# Shaping a nanobody against UPF0250 protein KA049_00085

A lysine on one strand of the target, UPF0250 protein KA049_00085 from Betaproteobacteria, sits where two loops of a nanobody meet. Every statement about binding here is drawn from computed structures, and nothing has been measured.

Target sequence: MTTPNNPPSALEELMEFPCDFNLKVMGYNQPELVSEVCAIIAANCSDFDPEGNVTTRASSSAKYVALTVMMRAESKAQLDVIYQALHNHPLVKITL

Starting nanobody: QVQLQESGGGLVQAGGSLRLSCAAAGRSVSDFNIGWFRQAPGKEREFVGTMFNDDDFPYYADSVKGRFIISRDNAKNTVYLQMNSLKPEDTAVYYCAARGGDGGYLSSFDYWGQGTQVTVSS

A model of the two together, with the target as the first chain:
Amino acid sequence: MTTPNNPPSALEELMEFPCDFNLKVMGYNQPELVSEVCAIIAANCSDFDPEGNVTTRASSSAKYVALTVMMRAESKAQLDVIYQALHNHPLVKITL
Amino acid sequence: QVQLQESGGGLVQAGGSLRLSCAAAGRSVSDFNIGWFRQAPGKEREFVGTMFNDDDFPYYADSVKGRFIISRDNAKNTVYLQMNSLKPEDTAVYYCAARGGDGGYLSSFDYWGQGTQVTVSS
């Protein structure tokens, strides 16, 4: 099977909006990564405040950093925009 | 554009070891970020670890760090998950996945294997 959507998480299929959502991003360990990821989220979330809602963890090689961002998800369309913007960001390697 | 097939699952005693394989066809595994995920019944899919295409040092979830080892064999076009010191809570279906160009819904991984069952008895 080479189809893109297989298998989706059961949570994704049952999401009710609005909900609290933990966005996970892994990217290059560079000083602007956190601020640029947060800017993408803030542009698409009216109530987003990074203070207290972002945690980071460096990879063992320190080449990458993993961000966990707690946000309020208002719709599937909102999340799709955020994930596409993160996917296209040059510092972002993986979103979860 | 890439097909992934997991293998190597089975029943193992707690404290034991098992190696999973993720064989790729169609494209080289070195072209992708490869991730390992697992899902136990009634739970959401959990990230296990990833190997970035431009880094030989994998990144692991805390729950498996120090026990699981991801490796890549480009000649066999395969990524491995060596699981050591297995615990009953490691019981799950394990999936490998690859990041494609457009990403998947709510993740950057587009291409998924069918999964392989790992059962750890106490």
């Amino acid at each position: 099977m080479t189809t893109p959507n297989n298998p989706p998480s059961a949570l994704e299929e049952l999401m009710e909006f609005p909900c609290d959502f933990n966005l996970k991003v892994m990217g290059y360990n560079q000083p602007e990564l956190v601020s640029e990821v947060c800017a993408i989220i803030a542009a698409n979330c009216s109530d987003f405040d990074p203070e207290g809602n972002v945690t980071t963890r460096a990879s063992s090689s320190a080449k990458y950093v993993a961000l966990t961002v707690m946000m309020r998800a208002e719709s599937k369309a909102q999340l799709d925009v955020i994930y596409q913007a993160l996917h296209n960001h040059p510092l972002v390697k993986i979103t979860l | 554009q890439v097909q992934l097939q997991e293998s190597g699952g089975g029943l193992v005693q707690a404290g034991g070891s098992l190696r999973l394989s993720c064989a790729a066809a169609g494209r080289s595994v070195s072209d992708f970020n490869i991730g390992w995920f697992r899902q136990a019944p009634g739970k959401e899919r959990e990230f296990v670890g990833t190997m970035f295409n431009d880094d030989d040092f994998p990144y692991y979830a805390d729950s498996v760090k120090g026990r699981f080892i991801i490796s890549r064999d480009n000649a066999k076009n395969t990524v491995y998950l060596q699981m050591n010191s297995l615990k009953p809570e490691d019981t799950a279906v394990y999936y490998c996945a690859a990041r494609g160009g457009d990403g998947g819904y709510l993740s950057s991984f587009d291409y998924w294997g069918q999964g392989t069952q790992v059962t750890v008895s106490s």

Numbering runs sequentially along each chain, without an antibody scheme. That lysine, the target's Lys93, touches the binder's CDR2 and CDR3 loops. Beside it, the target's Ile94, Leu96 and Met26 form a hydrophobic patch. Each candidate carries swaps in the binder and is compared with the parent, the best design so far.

## 1. Leu106→Ala/Asp110→Glu

If we swap in Leu106→Ala/Asp110→Glu, does the modelled binder hold onto the target any differently?

Prediction: Not really, so the parent stays. In CDR3, Leu106 packs against the target's Leu79 and Tyr83, whereas the smaller alanine only grazes the surface. Position 110 skims the target's N-terminal tail with either acid. The leucine's packing seems dispensable in this pairing.

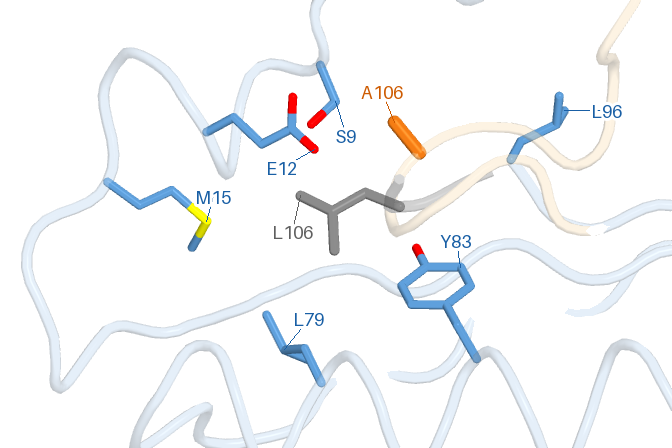
Leu106→Ala near the target's Leu79, Tyr83 and Leu96, with the old side chain gray, the new one orange and target residues blue. Dashes in these pictures mark polar contacts in a single prediction; only those that persist from model to model count as bonds in the text.

## 2. Gly101→Glu

Does Gly101→Glu bring about stronger predicted binding than the parent's?

Prediction: Yes, binding strengthens, and this becomes the parent. Position 101 in CDR3 keeps its backbone hydrogen bond to the target's His87, and the binder's Gly100 and Gly103 now bond to that histidine too. The glutamate side chain gains no partner, so it may help by settling a flexible, glycine-rich loop.

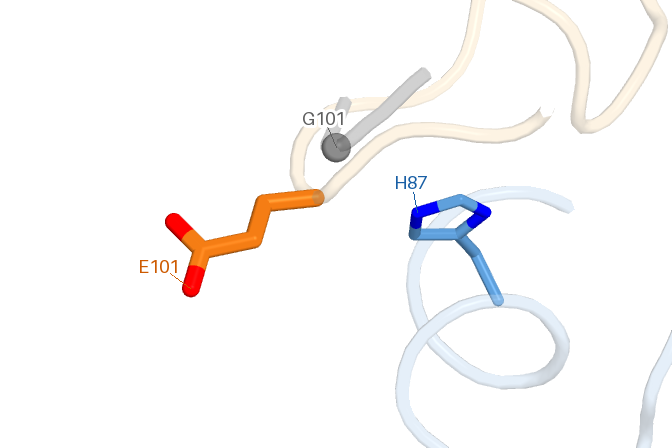
Gly101→Glu beside the target's His87.

## 3. Gly100→Ile

Is Gly100→Ile a gain-of-affinity swap in the model?

Prediction: No, it reduces affinity. Gly100 bonds to the target's His87 through its backbone, while isoleucine finds no lasting contact. The binder shifts, and its Asn33 and Asn53 lose their bonds to the target's Lys93. A branched side chain may prevent a CDR3 shape that glycine allows.

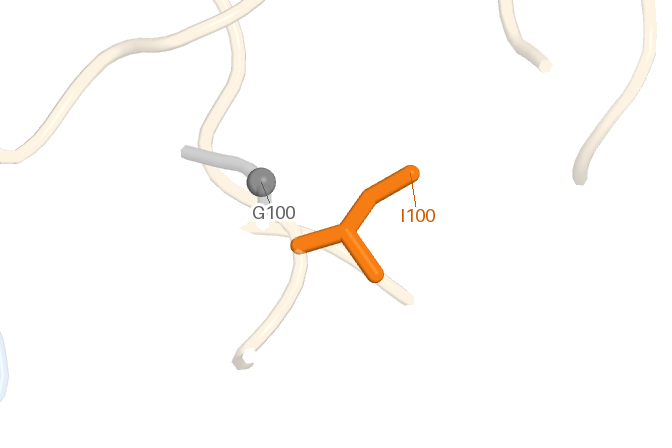
Gly100→Ile, with the parent laid onto the new pose and no target residue close enough to draw.

## 4. Ser107→Asp

Is the Ser107→Asp candidate predicted to bind the target more strongly?

Prediction: No, it appears to bind more weakly. This CDR3 serine only brushes the target, whereas aspartate presses against the target's Leu96. The binder's Phe109 loses that leucine, and its Leu106 loses the target's Leu79. A carboxylate is probably a poor exchange for hydrophobic packing here.

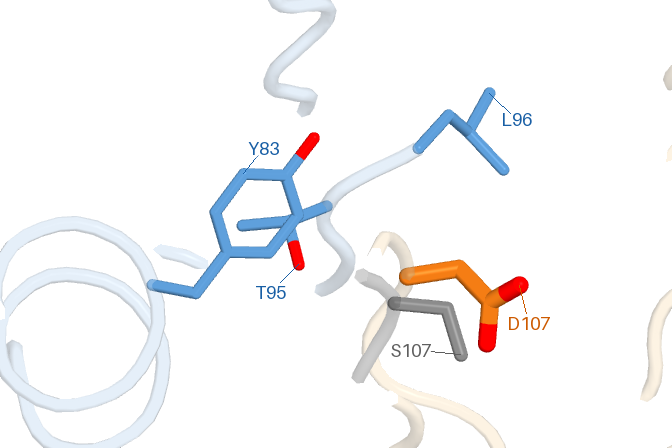
Ser107→Asp near the target's Tyr83, Thr95 and Leu96.

## 5. Tyr59→Arg

With Tyr59→Arg swapped in, does the modelled grip change?

Prediction: Yes, it weakens greatly. In CDR2, Tyr59 lies on the target's Met26 and Ala66. Arginine yields no reliable pose, so its contacts cannot be read. It plausibly suffers from trading a flat ring for a positive charge close to the target's Arg57.

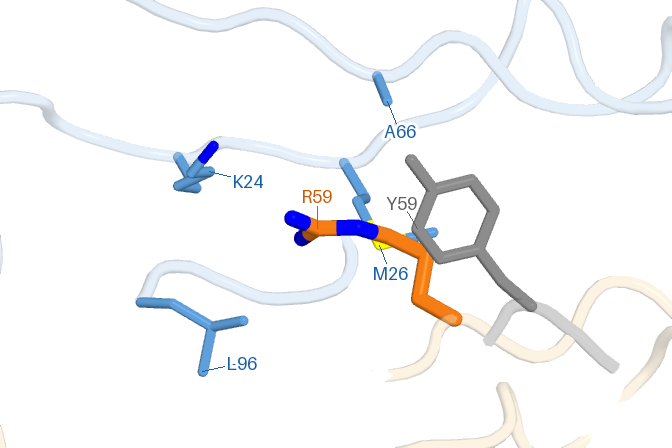
Tyr59→Arg near the target's Lys24, Met26, Ala66 and Leu96.

## 6. Ser108→His

Does Ser108→His lead to stronger computed binding than the parent's?

Prediction: No, binding weakens. Ser108 holds CDR3 close against the target's Ile94 and Thr95, bonding to the Thr95 backbone through both its own backbone and its hydroxyl. With histidine, the binder's placement becomes uncertain. The ring may be too large for so close an approach.

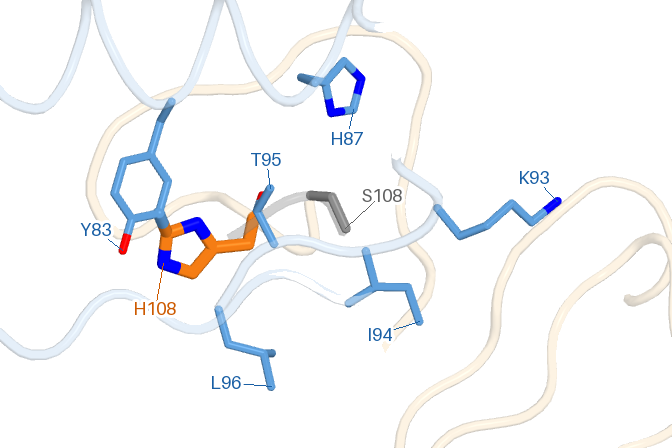
Ser108→His beside the target's Lys93, Ile94, Thr95 and Leu96.

## 7. Asp54→Glu/Tyr105→Asp

Is Asp54→Glu/Tyr105→Asp expected to raise affinity?

Prediction: No, affinity falls sharply. Asp54 in CDR2 hydrogen-bonds to the target's Tyr28 and Tyr64 and forms salt bridges with its Lys63 and Lys93. Tyr105 in CDR3 rests on the target's Glu12 and Lys76. The candidate has no dependable pose. A longer acid could overshoot its partners, and losing the ring could cost packing, but the effects cannot be separated.

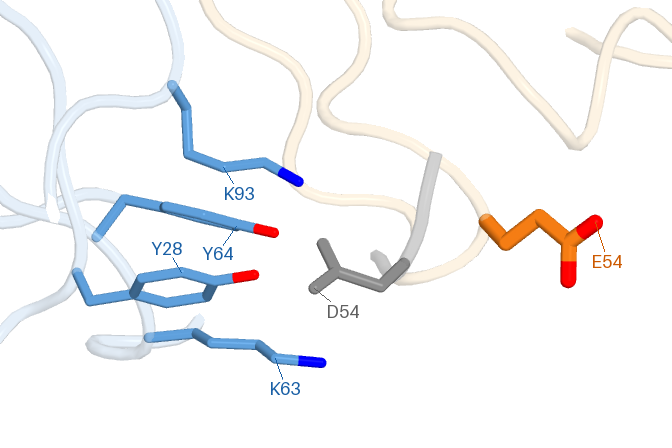
Asp54→Glu, laid onto the parent's pose, among the target's Tyr28, Lys63, Tyr64 and Lys93.

## 8. Leu106→Val/Ser108→Thr

Is the Leu106→Val/Ser108→Thr candidate predicted to bind more strongly?

Prediction: No, it appears weaker. Valine gives up the leucine's packing on the target's Leu79 and Tyr83. Threonine still bonds to the target's Thr95, but loses the backbone-to-backbone link and the packing on Ile94. The pose shifts, and the binder's Gly100 and Glu101 release the target's His87. Alanine's tolerance at 106 casts suspicion on threonine, though neither swap is tested alone.

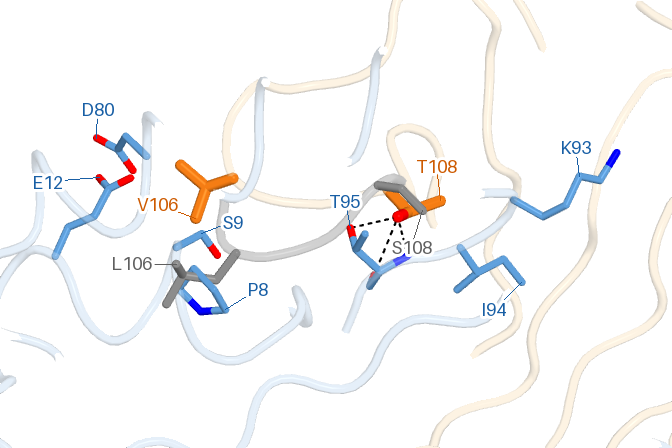
Leu106→Val/Ser108→Thr near the target's Glu12, Asp80, Ile94 and Thr95.

## 9. Ser108→Tyr

If we swap in Ser108→Tyr, does the modelled binder hold on any differently?

Prediction: Yes, its hold loosens. Serine's snug contact with the target's Ile94 and Thr95 gives way to an unresolved pose. Histidine, threonine and tyrosine all appear in weaker candidates, suggesting little spare room at 108.

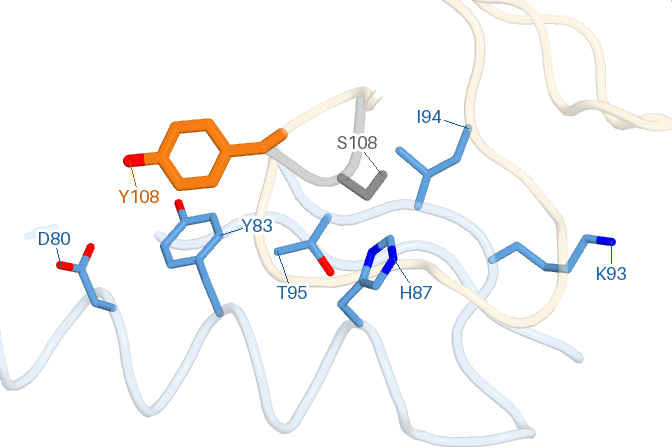
Ser108→Tyr, laid onto the parent's pose, near the target's Tyr83, His87, Ile94 and Thr95.

## 10. Phe109→Leu

Does Phe109→Leu bring about stronger predicted binding?

Prediction: No, binding weakens. Phe109 in CDR3 covers the target's Ile94 and Leu96, whereas leucine merely skims its Asn5. The binder moves, and its Arg99 trades the target's His87 and Lys93 backbones for Thr95. Hydrophobicity alone seems insufficient without the ring's size and shape.

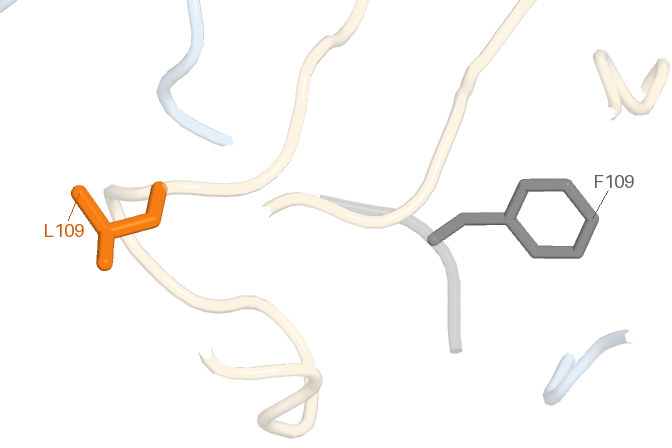
Phe109→Leu, with the parent laid onto the new pose and no target residue within drawing range.

## 11. Phe57→Asp

Is Phe57→Asp a gain-of-affinity swap in the model?

Prediction: Yes, affinity improves greatly, making this the parent. In CDR2, phenylalanine simply rests on the target's Ser61. Aspartate hydrogen-bonds to the target's Ser59 and to the backbone of Ser60, Ser61, Ala62 and Lys63. A small carboxylate suits a loop offering backbone NH groups, which likely explains the gain. The binder's Asp55 also picks up a salt bridge to the target's Lys63.

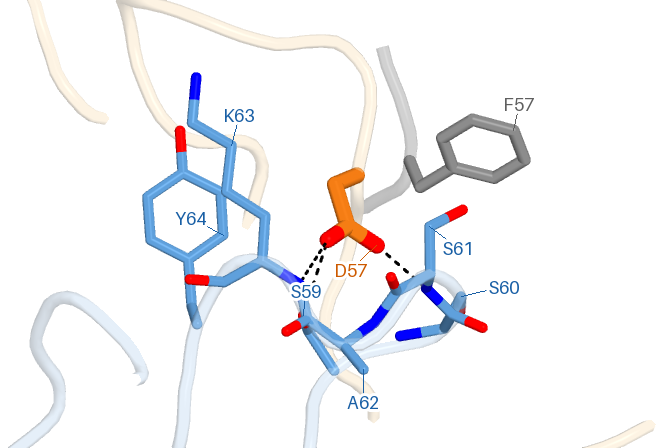
Phe57→Asp at the target's loop from Ser59 to Lys63, with Tyr64 alongside.

## 12. Asp54→Tyr

Is the Asp54→Tyr candidate predicted to bind more strongly?

Prediction: No, it appears far weaker. Aspartate links the target's Tyr28, Tyr64 and Lys93, while tyrosine keeps no stable contact. This lone swap suggests that the charge, compactness or both matter at 54, consistent with the earlier glutamate-containing candidate.

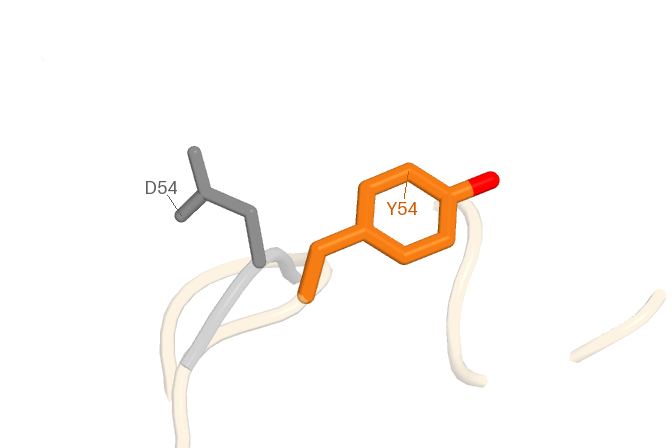
Asp54→Tyr, with the parent laid onto the new pose and no target residue near enough to show.

## 13. Phe52→Leu/Arg99→Lys

With Phe52→Leu/Arg99→Lys swapped in, does the modelled grip change?

Prediction: Yes, it loses much of its hold. Leucine in CDR2 keeps the phenylalanine's partners, the target's Met26, Tyr64, Lys93 and Ile94. Lysine in CDR3 loses arginine's bonds to the target's backbone at His87, Val92 and Lys93. Arginine's broad hydrogen-bonding head may be what is missed, but looser leucine packing could also contribute.

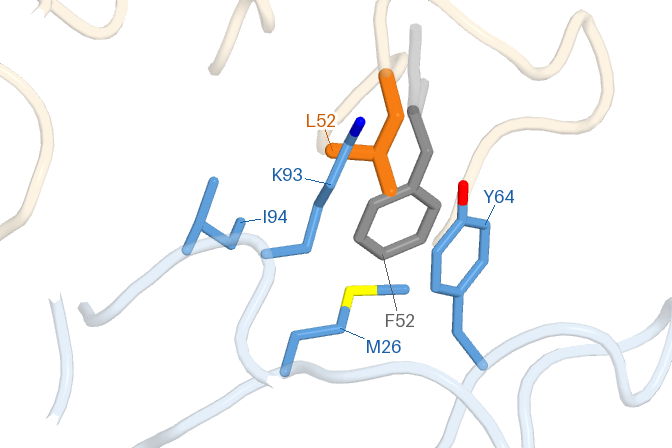
Phe52→Leu against the target's Met26, Tyr64, Lys93 and Ile94.

## 14. Asp57→Trp

Does Asp57→Trp produce stronger computed binding than the parent's?

Prediction: No, binding weakens drastically. Aspartate's hydrogen bonds to the target's loop vanish, and tryptophan just leans on the target's Ser61, as phenylalanine does. Both rings fare far worse than aspartate, so this loop appears to reward polar fit over bulk.

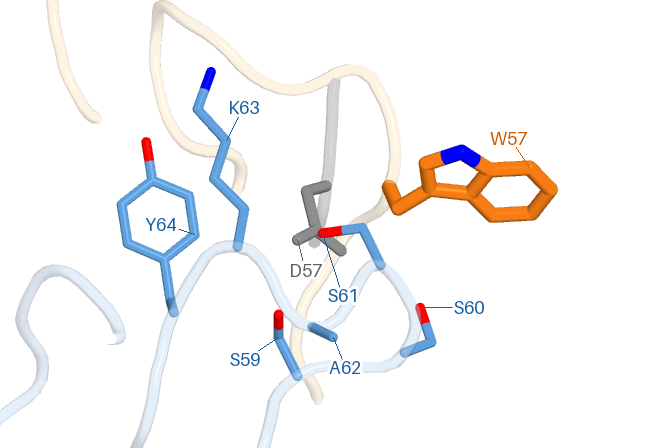
Asp57→Trp beside the target's residues Ser59 to Tyr64.

## 15. Asn53→Asp/Ser107→Lys

Is Asn53→Asp/Ser107→Lys expected to raise affinity?

Prediction: Yes, affinity improves, and both swaps pass into the new parent. At 53 in CDR2, a hydrogen bond to the target's Lys93 becomes a salt bridge. Lys107 only grazes the target's Asn6, making little contact, like the serine. The gain comes even though the binder's Arg99 loses its bonds to the target's backbone. The added charge pairing is a plausible cause, but neither swap is isolated.

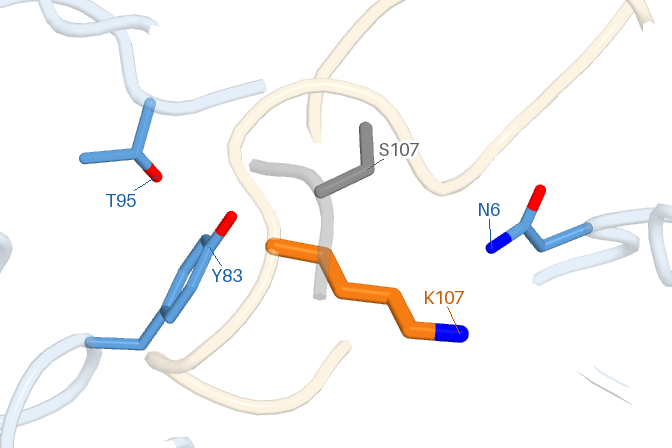
Ser107→Lys near the target's Asn6, Tyr83 and Thr95.

## 16. Asp110→Gln

Is the Asp110→Gln candidate predicted to bind more strongly?

Prediction: No, it appears comparable, and the parent stays. Asp110 shares a backbone hydrogen bond with the target's Asn6, while glutamine only brushes the tail. Some CDR3 packing is lost, but the binder's Arg99 regains the target's His87 and Lys93 backbones. These changes may offset each other.

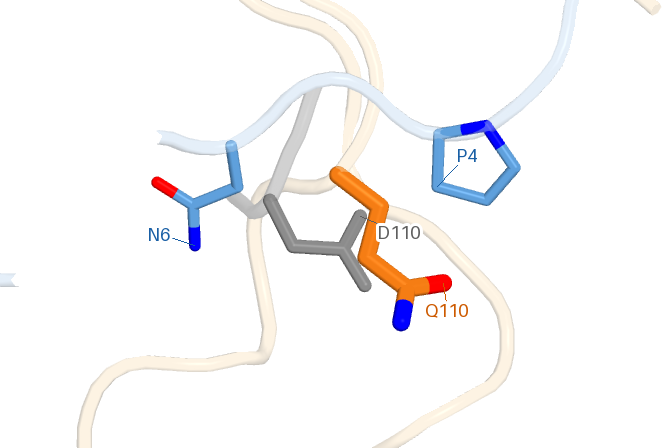
Asp110→Gln beside the target's Pro4 and Asn6.

## 17. Asn33→Trp/Tyr111→Ile

If we swap in Asn33→Trp/Tyr111→Ile, does the modelled binder hold on any differently?

Prediction: Yes, it holds far less well. Asn33 in CDR1 bonds to the target's Lys93 backbone and touches Ile94. Tryptophan loses that bond and spreads onto the target's Met26 and Tyr64 as well. The pose shifts, and the binder's Phe52 leaves the target's Lys93 and Ile94. In CDR3, Ile111 loses the tyrosine's contact with the target's Asn5. Tryptophan may crowd out its neighbours, though either swap could contribute.

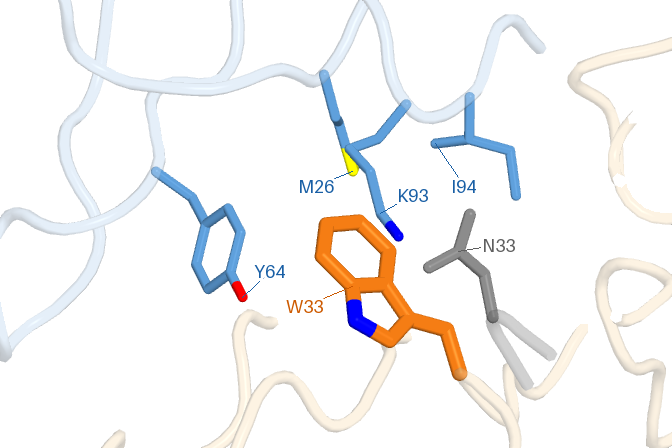
Asn33→Trp against the target's Met26, Tyr64, Lys93 and Ile94.

## What this target wants from a binder

The best design is candidate 15, carrying Asn53→Asp/Phe57→Asp/Gly101→Glu/Ser107→Lys. It is predicted to bind far better than the start, with a confidently modelled interface.

Final nanobody: QVQLQESGGGLVQAGGSLRLSCAAAGRSVSDFNIGWFRQAPGKEREFVGTMFDDDDDPYYADSVKGRFIISRDNAKNTVYLQMNSLKPEDTAVYYCAARGEDGGYLKSFDYWGQGTQVTVSS

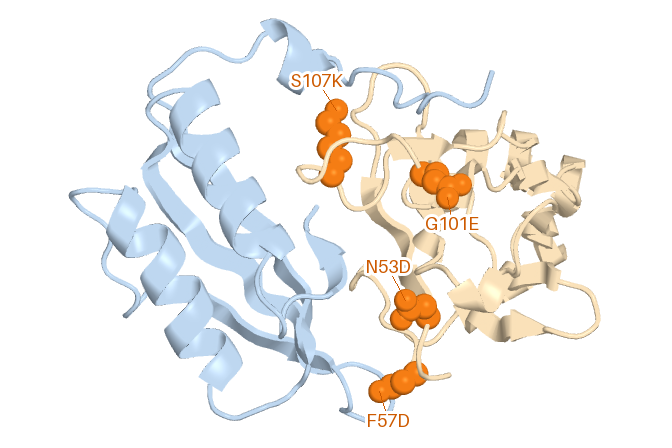
The final complex, with the target pale blue, the binder pale orange and side chains that differ from the start as orange spheres.

The predictions favor short acidic side chains in CDR2. The binder's Asp57 fits the target's Ser59–Lys63 loop, and its Asp54 joins the target's Tyr28, Tyr64 and Lys93. Asp53 adds another charge against that lysine, although its evidence comes from a paired swap.

They also favor aromatic cover for the target's Met26, Ile94 and Leu96, supplied by the binder's Tyr59 and Phe109. In CDR3, they favor small residues at 100 and 108, with Ser108 against the target's Thr95. Glu101 helps when introduced, although the accompanying bonds to the target's His87 do not persist in the final model. The binder's Asn33, Phe52 and Arg99 are prudent to keep, on evidence from paired swaps only, while position 110 seems tolerant.

The predictions argue against rings at binder positions 54, 57 and 108, isoleucine at 100, arginine at 59, aspartate at 107 and leucine at 109.